How does a small protein grip a site whose aromatic rings lie in loops, with charged side chains nearby? It has to cover the nonpolar surface while leaving polar groups with partners or access to water. The target here is a redoxin domain-containing protein from Micrococcales, and the design is an 87-residue minibinder.

Target sequence: MHGHLVGEPAPAFAGVDTHGAAVTSASLRAGTTLLAFFPLAFTGVCGDELGELSAAAEPGGALAEFAESAGTAGLRVLAVSCDPMASQRAWREQRGFGFELVSDFWPHGRIAHAFGVFDETSGRAERASFLIDSAGTVRWSLVHPAGLPRPVSAYADALAGLARPGRD

Starting binder sequence: GKKVYVQKVDVELIFFFKSGKRIKMPLEMEFEGESEEEAKSKAREIIAKLAELIKEEIIRLTGLDDDVKVFVFKRFKKTIVKNRKKR

Here is the predicted structure of the unmutated complex.
């Protein structure tokens, strides 16, 4: 599903990163943010997907190069799940992800609920991604079917859409 | 591609509170290693450590009493091998 929340202000949120530091909607004002929700730490699909995203977002990686060409150099990636912070920290250390993970564990799923991507049946976030500009506006979104990875090319396409300032 | 060994584990964490309340946390977890033995060892070590850390996190975040026991149930699945792209 494309277009969820596009054109709207990103919902206000507050969470913690893997070191217990607060991450809030205010931190989105520093630049363009790719906010990637995932269902569960320590799983294969999530791990492979985030590993590819991490490699692509490194300096010199394909996504970082697209962000630079699109005028969004300094793209920040934040990955959100309803796992406890301790789980996210251990997983990030094991997999070597270069971006921060944000815990939506307590109150459980509050961030995912605000973005409309909390799955009540599983008690977990859906595979959903949001590209949020420095004004806090959602510019692109994708809710992906369970069990299927989000390809890096979709993020590149989203960034290309931001690089078209005269299209509106 | 780099060869990695993947150990899947079905995990259930059960937290018992002094009040008699129970919290159950079913998880499906994967761990990677350069050998089957390494992947299994990581699984055992990380799951045990996480059980205690998550217990402490729950106590802190929920305000429930701090006399909590955690029980860990694990079911190891067959280790599989896959190729992973190098960084």
């Amino acid at each position: 599903m494309h277009g969820h929340l596009v054109g709207e202000p990103a919902p206000a949120f507050a969470g913690v990163d893997t070191h217990g530091a607060a991450v809030t909607s205010a931190s989105l004002r520093a630049g363009t943010t790719l906010l990637a929700f995932f269902p569960l730490a320590f799983t294969g699909v999530c791990g492979d997907e985030l590993g590819e995203l991490s490699a692509a977002a490194e300096p010199g990686g394909a996504l970082a190069e697209f962000a630079e060409s699109a005028g969004t150099a300094g793209l920040r990636v934040l990955a959100v799940s309803c796992d406890p912070m301790a789980s996210q920290r251990a997983w990030r250390e094991q997999r070597g992800f270069g971006f921060e993970l944000v815990s939506d564990f307590w109150p459980h799923g509050r961030i995912a609920h605000a973005f409309g991507v909390f799955d009540e049946t599983s008690g977990r976030a859906e595979r959903a991604s949001f590209l949020i500009d420095s004004a806090g506006t959602v510019r692109w979104s994708l809710v992906h079917p369970a069990g299927l990875p989000r390809p890096v090319s979709a993020y590149a396409d989203a960034l290309a859409g931001l690089a078209r300032p005269g299209r509106d | 591609g780099k060869k990695v060994y993947v150990q899947k584990v079905d995990v259930e964490l059960i937290f018992f509170f002094k009040s008699g309340k129970r919290i159950k946390m079913p998880l499906e977890m994967e761990f990677e290693g350069e050998s089957e033995e390494e992947a299994k060892s990581k699984a055992r070590e990380i799951i045990a450590k996480l059980a205690e850390l998550i217990k402490e996190e729950i106590i802190r975040l929920t305000g429930l009493d701090d006399d909590v026991k955690v029980f860990v149930f694990k079911r190891f699945k067959k280790t599989i091998v896959k190729n992973r792209k190098k960084r």

Nothing here is measured at the bench: structures and outcomes alike are computed predictions.

At the start, binder Met29 and Phe31 on the second strand join Ile46 and Leu50 on the helix around target Phe42. Farther along that helix, binder Ile54 and Glu57 meet target Pro84, while binder Ile58, Leu61 and Thr62 lie against the target's Phe105 and Trp106 pair. Each variant is compared with the parent sequence, meaning the best design so far.

## Variant 1: Position 61

Problem: What happens when Leu61Arg puts a positive charge on the binder's helix?

Solution: The variant is far inferior by the score. Leucine rests against target Phe105 and Trp106, and its backbone hydrogen-bonds to the latter. With arginine, no reliable complex is predicted, plausibly because a long, charged side chain cannot reproduce that nonpolar fit.

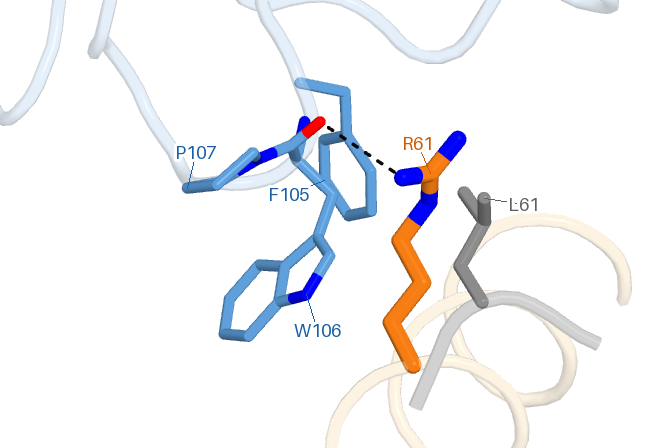
Binder Leu61Arg is shown with the old side chain in gray, the new one in orange, and target Phe105, Trp106 and Pro107 in blue. Dashes in these pictures mark polar contacts in a single prediction; the text counts only contacts that most of the models share.

## Variant 2: Positions 42 and 82

Problem: How does the binder respond to Lys42Gly/Lys82Arg?

Solution: By the score, it is greatly inferior, and its placement becomes uncertain. Binder Lys42 only grazes target Gln94, as binder Lys82 on the fourth strand does target Asp48, so lost contacts explain little. Glycine may loosen the helix, but the swaps are not tested separately.

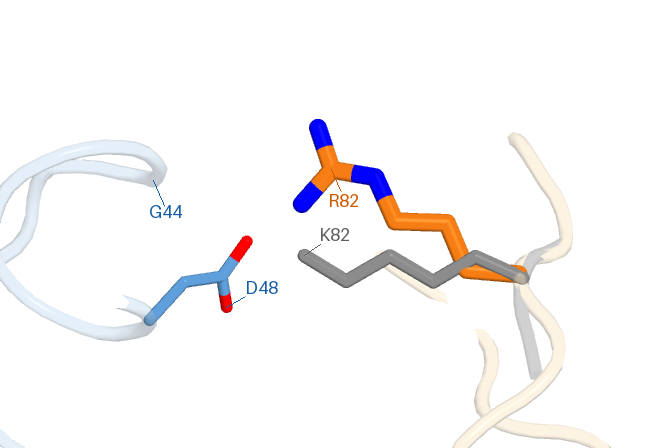
Binder Lys82Arg is laid onto the parent's pose beside target Gly44 and Asp48.

## Variant 3: Position 31

Problem: Phe31Leu trades a binder ring for a smaller nonpolar group. What follows?

Solution: The result is far inferior by the score. The original ring lies against target Phe42, whereas the leucine variant finds no dependable position. Nonpolar character alone seems insufficient, and the ring's reach or flat face may matter.

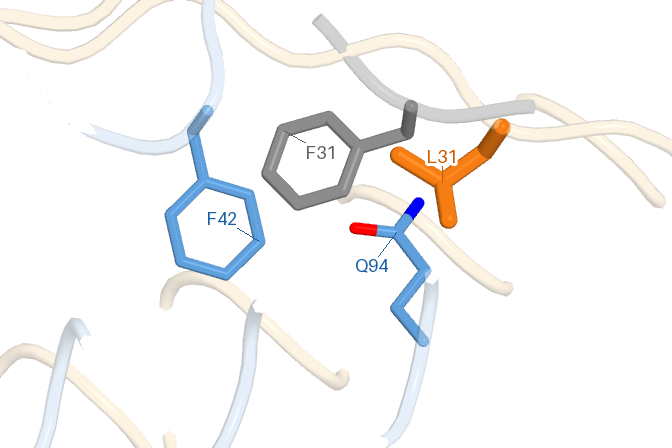
Binder Phe31Leu appears with target Phe42 and Gln94.

## Variant 4: Positions 46 and 61

Problem: What comes of adding polar groups to the binder's helix through Ile46Tyr/Leu61Gln?

Solution: This pair is inferior by a wide margin in the score. Isoleucine meets target Phe42 and leucine meets target Phe105 and Trp106, but the new complex is too uncertain to read. Tyrosine's bulk, glutamine's polarity or both could be responsible.

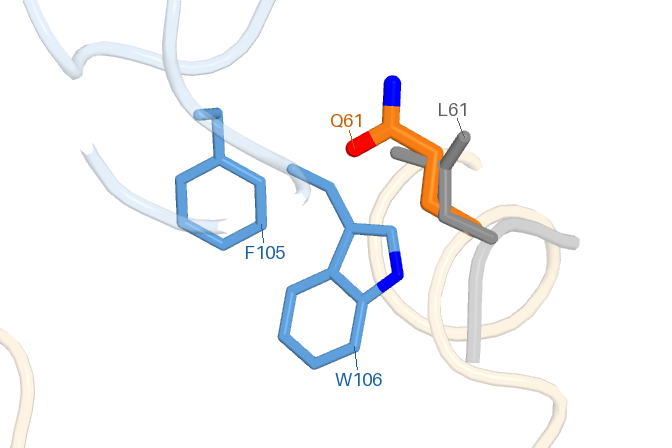
Binder Leu61Gln is drawn near target Phe105 and Trp106.

## Variant 5: Positions 30 and 50

Problem: How does the binder fare with Glu30His/Leu50Ile?

Solution: It comes out far inferior by the score, with no settled arrangement on the target. In the parent sequence, Glu30 touches target Thr43 and hydrogen-bonds to the backbone of target Phe42 and Gly44. Binder Leu50 spans target Phe42, Ala86, Ser87 and Ala90. Histidine could disturb the bonding, or isoleucine's branch nearer the backbone could spoil the packing.

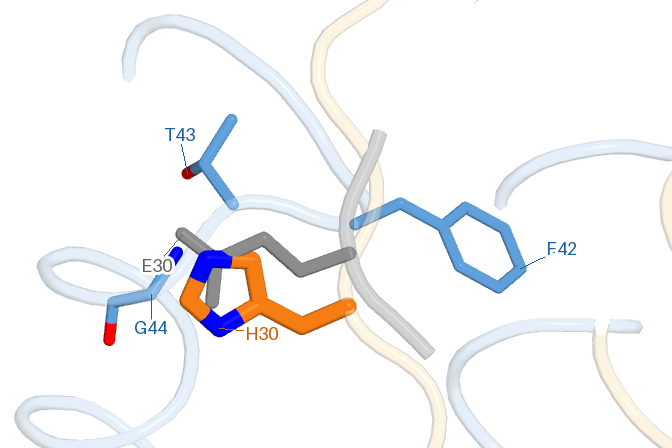
Binder Glu30His is shown alongside target Phe42, Thr43 and Gly44.

## Variant 6: Position 61

Problem: Leu61Asn gives the binder a neutral amide of roughly leucine's shape. How does it compare?

Solution: Asparagine is much inferior by the score. Leucine's contacts with target Phe105 and Trp106 give way to an uncertain interface. Since asparagine is neither long nor charged, the loss of nonpolar surface is a likely cause.

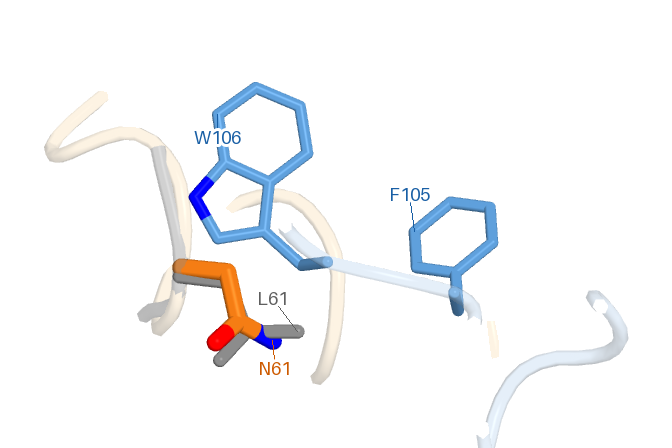
Target Phe105 and Trp106 accompany binder Leu61Asn.

## Variant 7: Positions 61 and 62

Problem: What do the adjacent binder swaps Leu61Lys/Thr62Ile do together?

Solution: They leave the design far inferior by the score. Both original residues touch target Trp106, and neither replacement can be placed with confidence. Lysine is the natural suspect given the arginine result, though this pair cannot establish that.

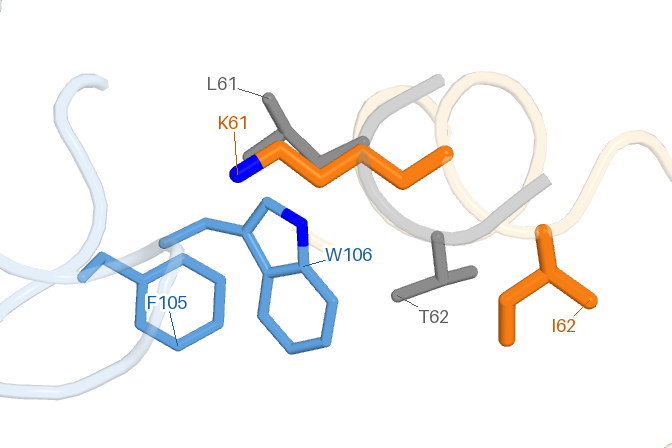
Binder Leu61Lys/Thr62Ile is overlaid on the parent's pose with target Phe105 and Trp106.

## Variant 8: Position 31

Problem: What is the effect of Phe31Ser, which places a small hydroxyl side chain on the binder's second strand?

Solution: Serine proves greatly inferior by the score, and no trustworthy complex emerges. It offers little to replace the ring against target Phe42, which supports the inference that this position needs a large nonpolar surface.

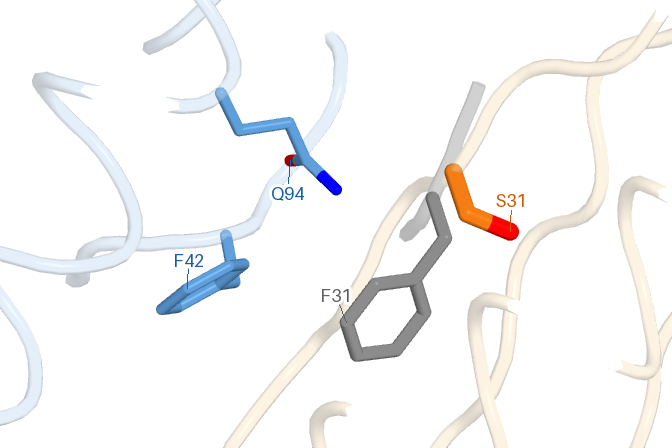
Binder Phe31Ser is pictured with target Phe42 and Gln94.

## Variant 9: Position 84

Problem: Arg84Glu reverses a charge on the binder's fourth strand. Where does that leave the design?

Solution: It is about level by the score, and the parent sequence stays. Arginine forms a salt bridge with target Asp48 but also sits near the positive target Arg95. Glutamate makes no lasting contact, and binder Glu30 loses its hydrogen bond to target Gly44. Removing an attraction and a repulsion together may roughly cancel out.

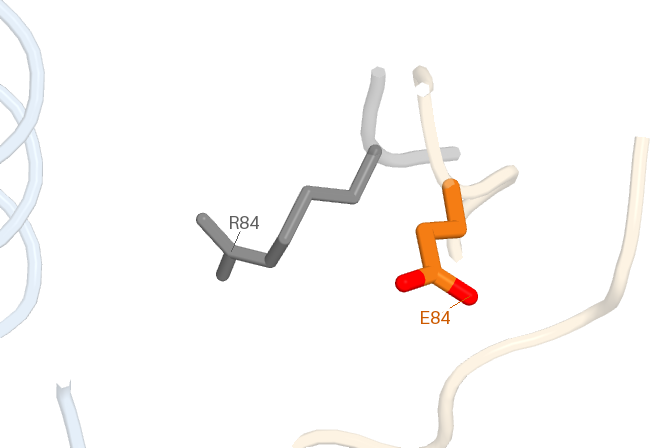
Binder Arg84Glu is shown with the old binder laid onto the new pose and no target residue close enough to draw.

## Variant 10: Positions 25 and 61

Problem: Met25Val/Leu61Trp shrinks one nonpolar binder residue and enlarges another. What results?

Solution: The score marks it as far inferior. Methionine lies against target Pro84 and Phe105, and leucine against target Phe105 and Trp106, but the variant has no clear placement. Valine may fall short or tryptophan may crowd the rings; their effects cannot be separated.

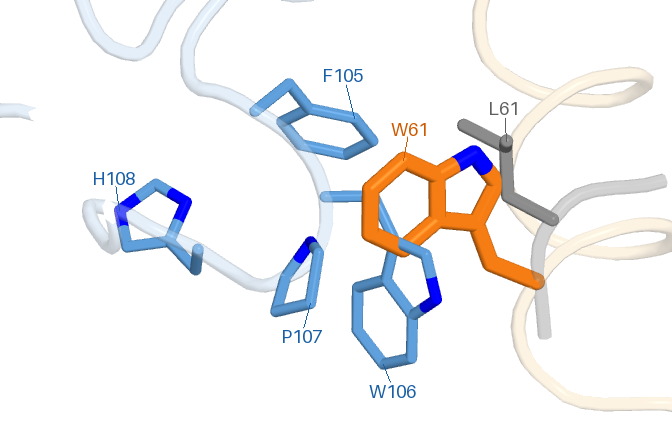
Binder Leu61Trp is set onto the parent's pose near target Phe105, Trp106, Pro107 and His108.

## Variant 11: Positions 29 and 31

Problem: What if Met29Phe/Phe31Thr moves the aromatic ring along the binder's strand?

Solution: That design is much inferior by the score. Both original side chains press against target Phe42, and afterward the interface is unresolved. A ring at 29 apparently cannot stand in for the one at 31, and might be disruptive itself.

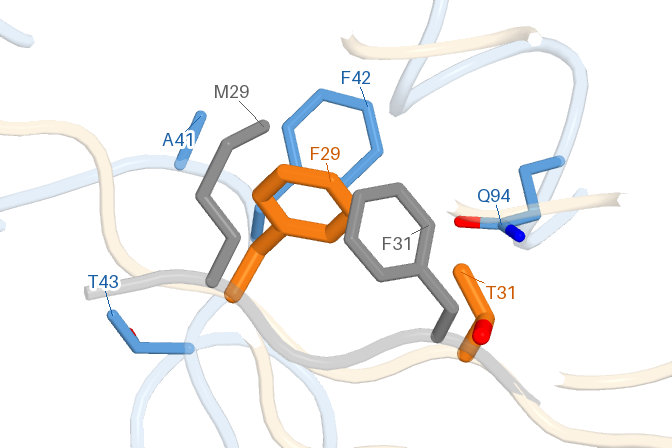
Binder Met29Phe/Phe31Thr is superimposed on the parent's pose with target Ala41, Phe42, Thr43 and Gln94.

## Variant 12: Position 28

Problem: How does the charge reversal Glu28Arg on the binder's second strand turn out?

Solution: It is far inferior by the score, without a reliable bound arrangement. Glutamate only brushes target Leu40 through Thr43, so its starting contacts do not explain such a large loss. An unfavorable charge interaction is possible.

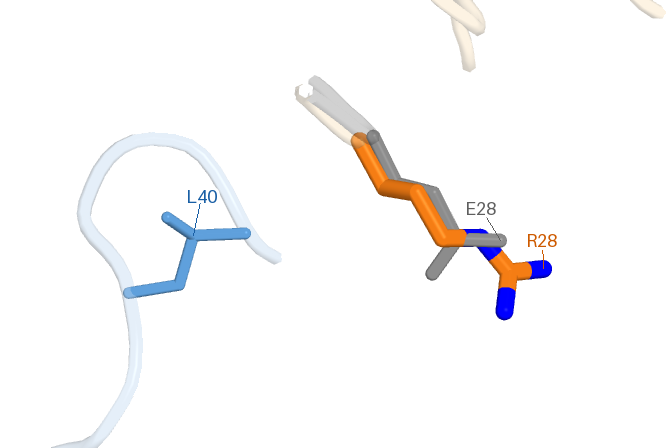
Binder Glu28Arg is laid onto the parent's pose next to target Leu40.

## Variant 13: Position 61

Problem: What does the binder swap Leu61Lys do alone?

Solution: By the score, it is greatly inferior. No dependable interface replaces leucine's packing against target Phe105 and Trp106. Lysine is therefore enough for a loss like that in variant 7, leaving the effect of Thr62Ile unknown.

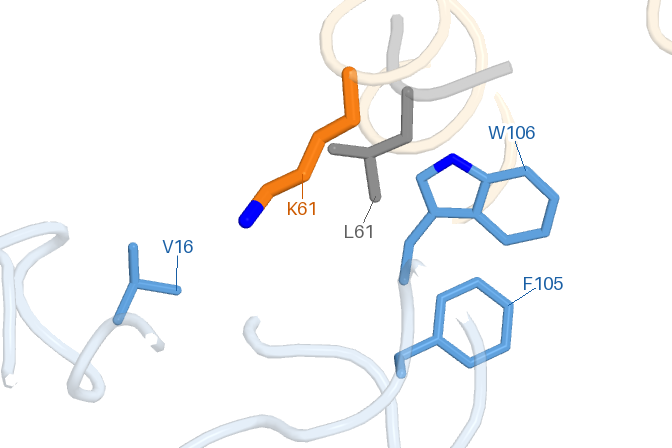
Binder Leu61Lys appears among target Val16, Phe105 and Trp106.

## Variant 14: Positions 61 and 86

Problem: How does Leu61His/Lys86Val, changing the binder's helix and tail, compare?

Solution: It too is far inferior by the score, and its docking is uncertain. Binder Lys86 has no persistent target contact to lose. Suspicion thus falls on the polar histidine replacing leucine beside target Phe105 and Trp106, although that swap is not isolated.

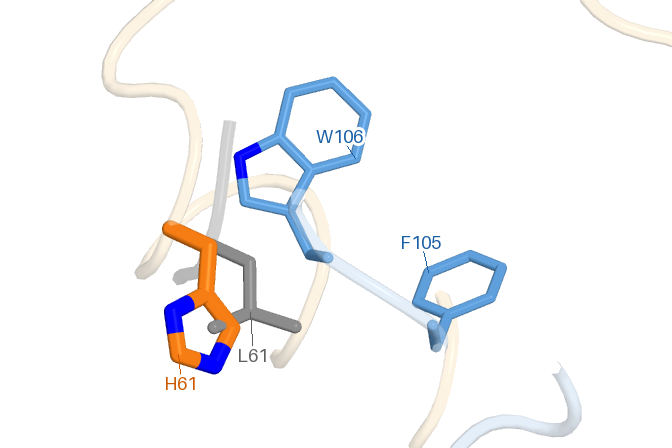
Binder Leu61His is drawn with target Phe105 and Trp106.

## Variant 15: Position 27

Problem: Leu27Met puts an unbranched side chain on the binder's second strand. What is the outcome?

Solution: This variant is superior by the score and becomes the parent sequence. Leucine only skims target Leu40, and methionine holds no steady target contact, so direct contacts do not explain the gain. The more flexible side chain may help the strand settle within the binder.

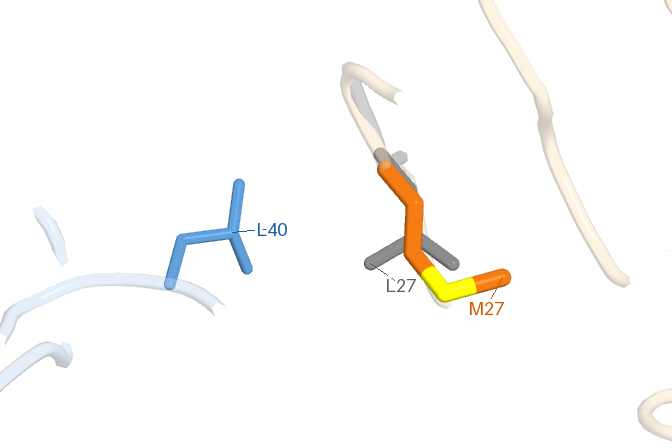
Binder Leu27Met is shown near target Leu40.

## Variant 16: Positions 23 and 61

Problem: With Met27 in the binder, what does Ile23Leu/Leu61Arg bring?

Solution: The pair is far inferior to the new parent sequence by the score and yields no convincing complex. Binder Ile23, on the second strand, has no regular target partner. Losing leucine against target Phe105 and Trp106 is the likelier cause.

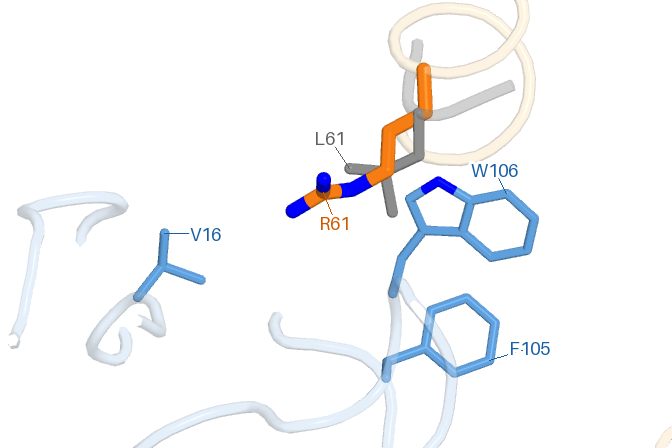
Binder Leu61Arg is overlaid on the parent's pose with target Val16, Phe105 and Trp106.

## Variant 17: Position 61

Problem: How does Leu61Arg alone behave in the Met27 binder?

Solution: Again the design is greatly inferior by the score. Packing against target Phe105 and Trp106 gives way to an uncertain placement even with binder Ile23 intact. The predicted preference for leucine over arginine holds in both backgrounds.

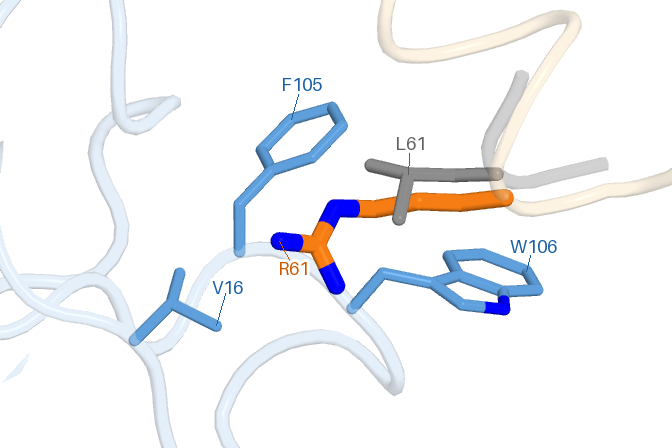
Target Val16, Phe105 and Trp106 are drawn around binder Leu61Arg.

## Variant 18: Positions 2 and 25

Problem: What follows from the conservative binder swaps Lys2Arg/Met25Leu?

Solution: The variant is superior by the score, and both swaps are kept. Neither residue at position 2, on the first strand, steadily contacts the target. Leu25 retains methionine's contact with target Pro84 but not Phe105, and binder Leu50 loses target Ala90. These losses do not explain the gain, and neither swap can be credited alone.

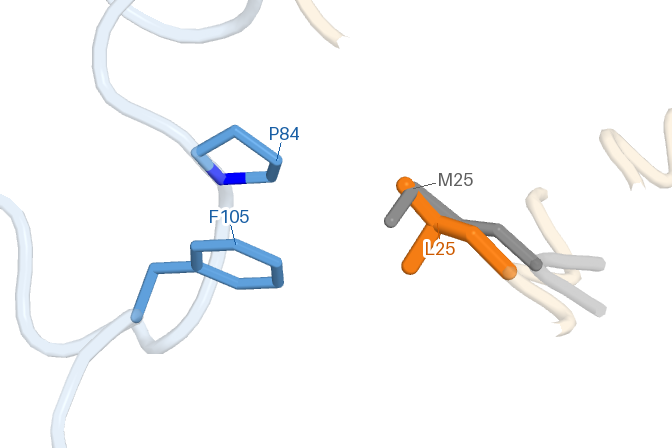
Binder Met25Leu appears beside target Pro84 and Phe105.

## What the predictions favor

The best design carries Lys2Arg/Met25Leu/Leu27Met. It is far superior to the start by the score, and its interface is predicted with confidence.

Final binder sequence: GRKVYVQKVDVELIFFFKSGKRIKLPMEMEFEGESEEEAKSKAREIIAKLAELIKEEIIRLTGLDDDVKVFVFKRFKKTIVKNRKKR

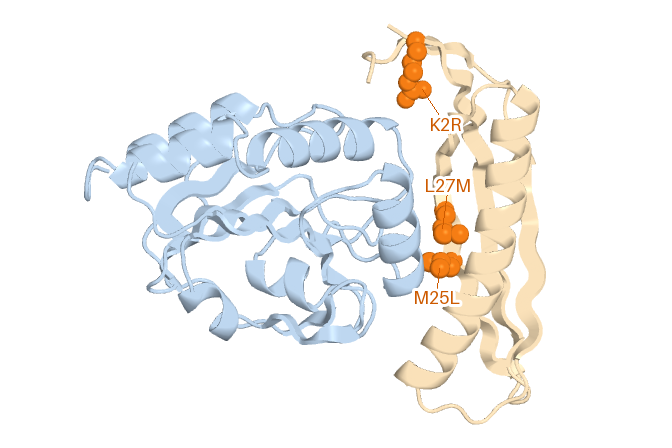
The whole final complex shows the target in pale blue and the binder in pale orange, with the side chains changed by Lys2Arg/Met25Leu/Leu27Met as orange spheres.

The predictions favor closely fitted nonpolar cover for the target's aromatic loops. Target Phe42 is met by binder Met29, Phe31, Ile46 and Leu50, with an aromatic ring preferred at 31. Target Phe105 and Trp106 are met by binder Leu61, flanked by Ile58 and Thr62. Between these patches, binder Leu25, Ile54 and Glu57 cover target Pro84.

Polar contacts complete the modelled interface. Binder Glu30 hydrogen-bonds to the backbone of target Phe42 and Gly44, and binder Glu57 to that of target Met85 and Ala86. Binder Glu28 now rests on target Leu40 and forms a salt bridge with target Arg124, which may explain why arginine at 28 fares poorly. The bridge from binder Arg84 to target Asp48 appears dispensable.

For predicted binding, the things to avoid in the binder are polar or charged residues at 61, possibly bulky ones too, smaller side chains at 31, and a positive charge at 28. The favored design keeps Glu28, Phe31 and Leu61 and makes only conservative changes elsewhere.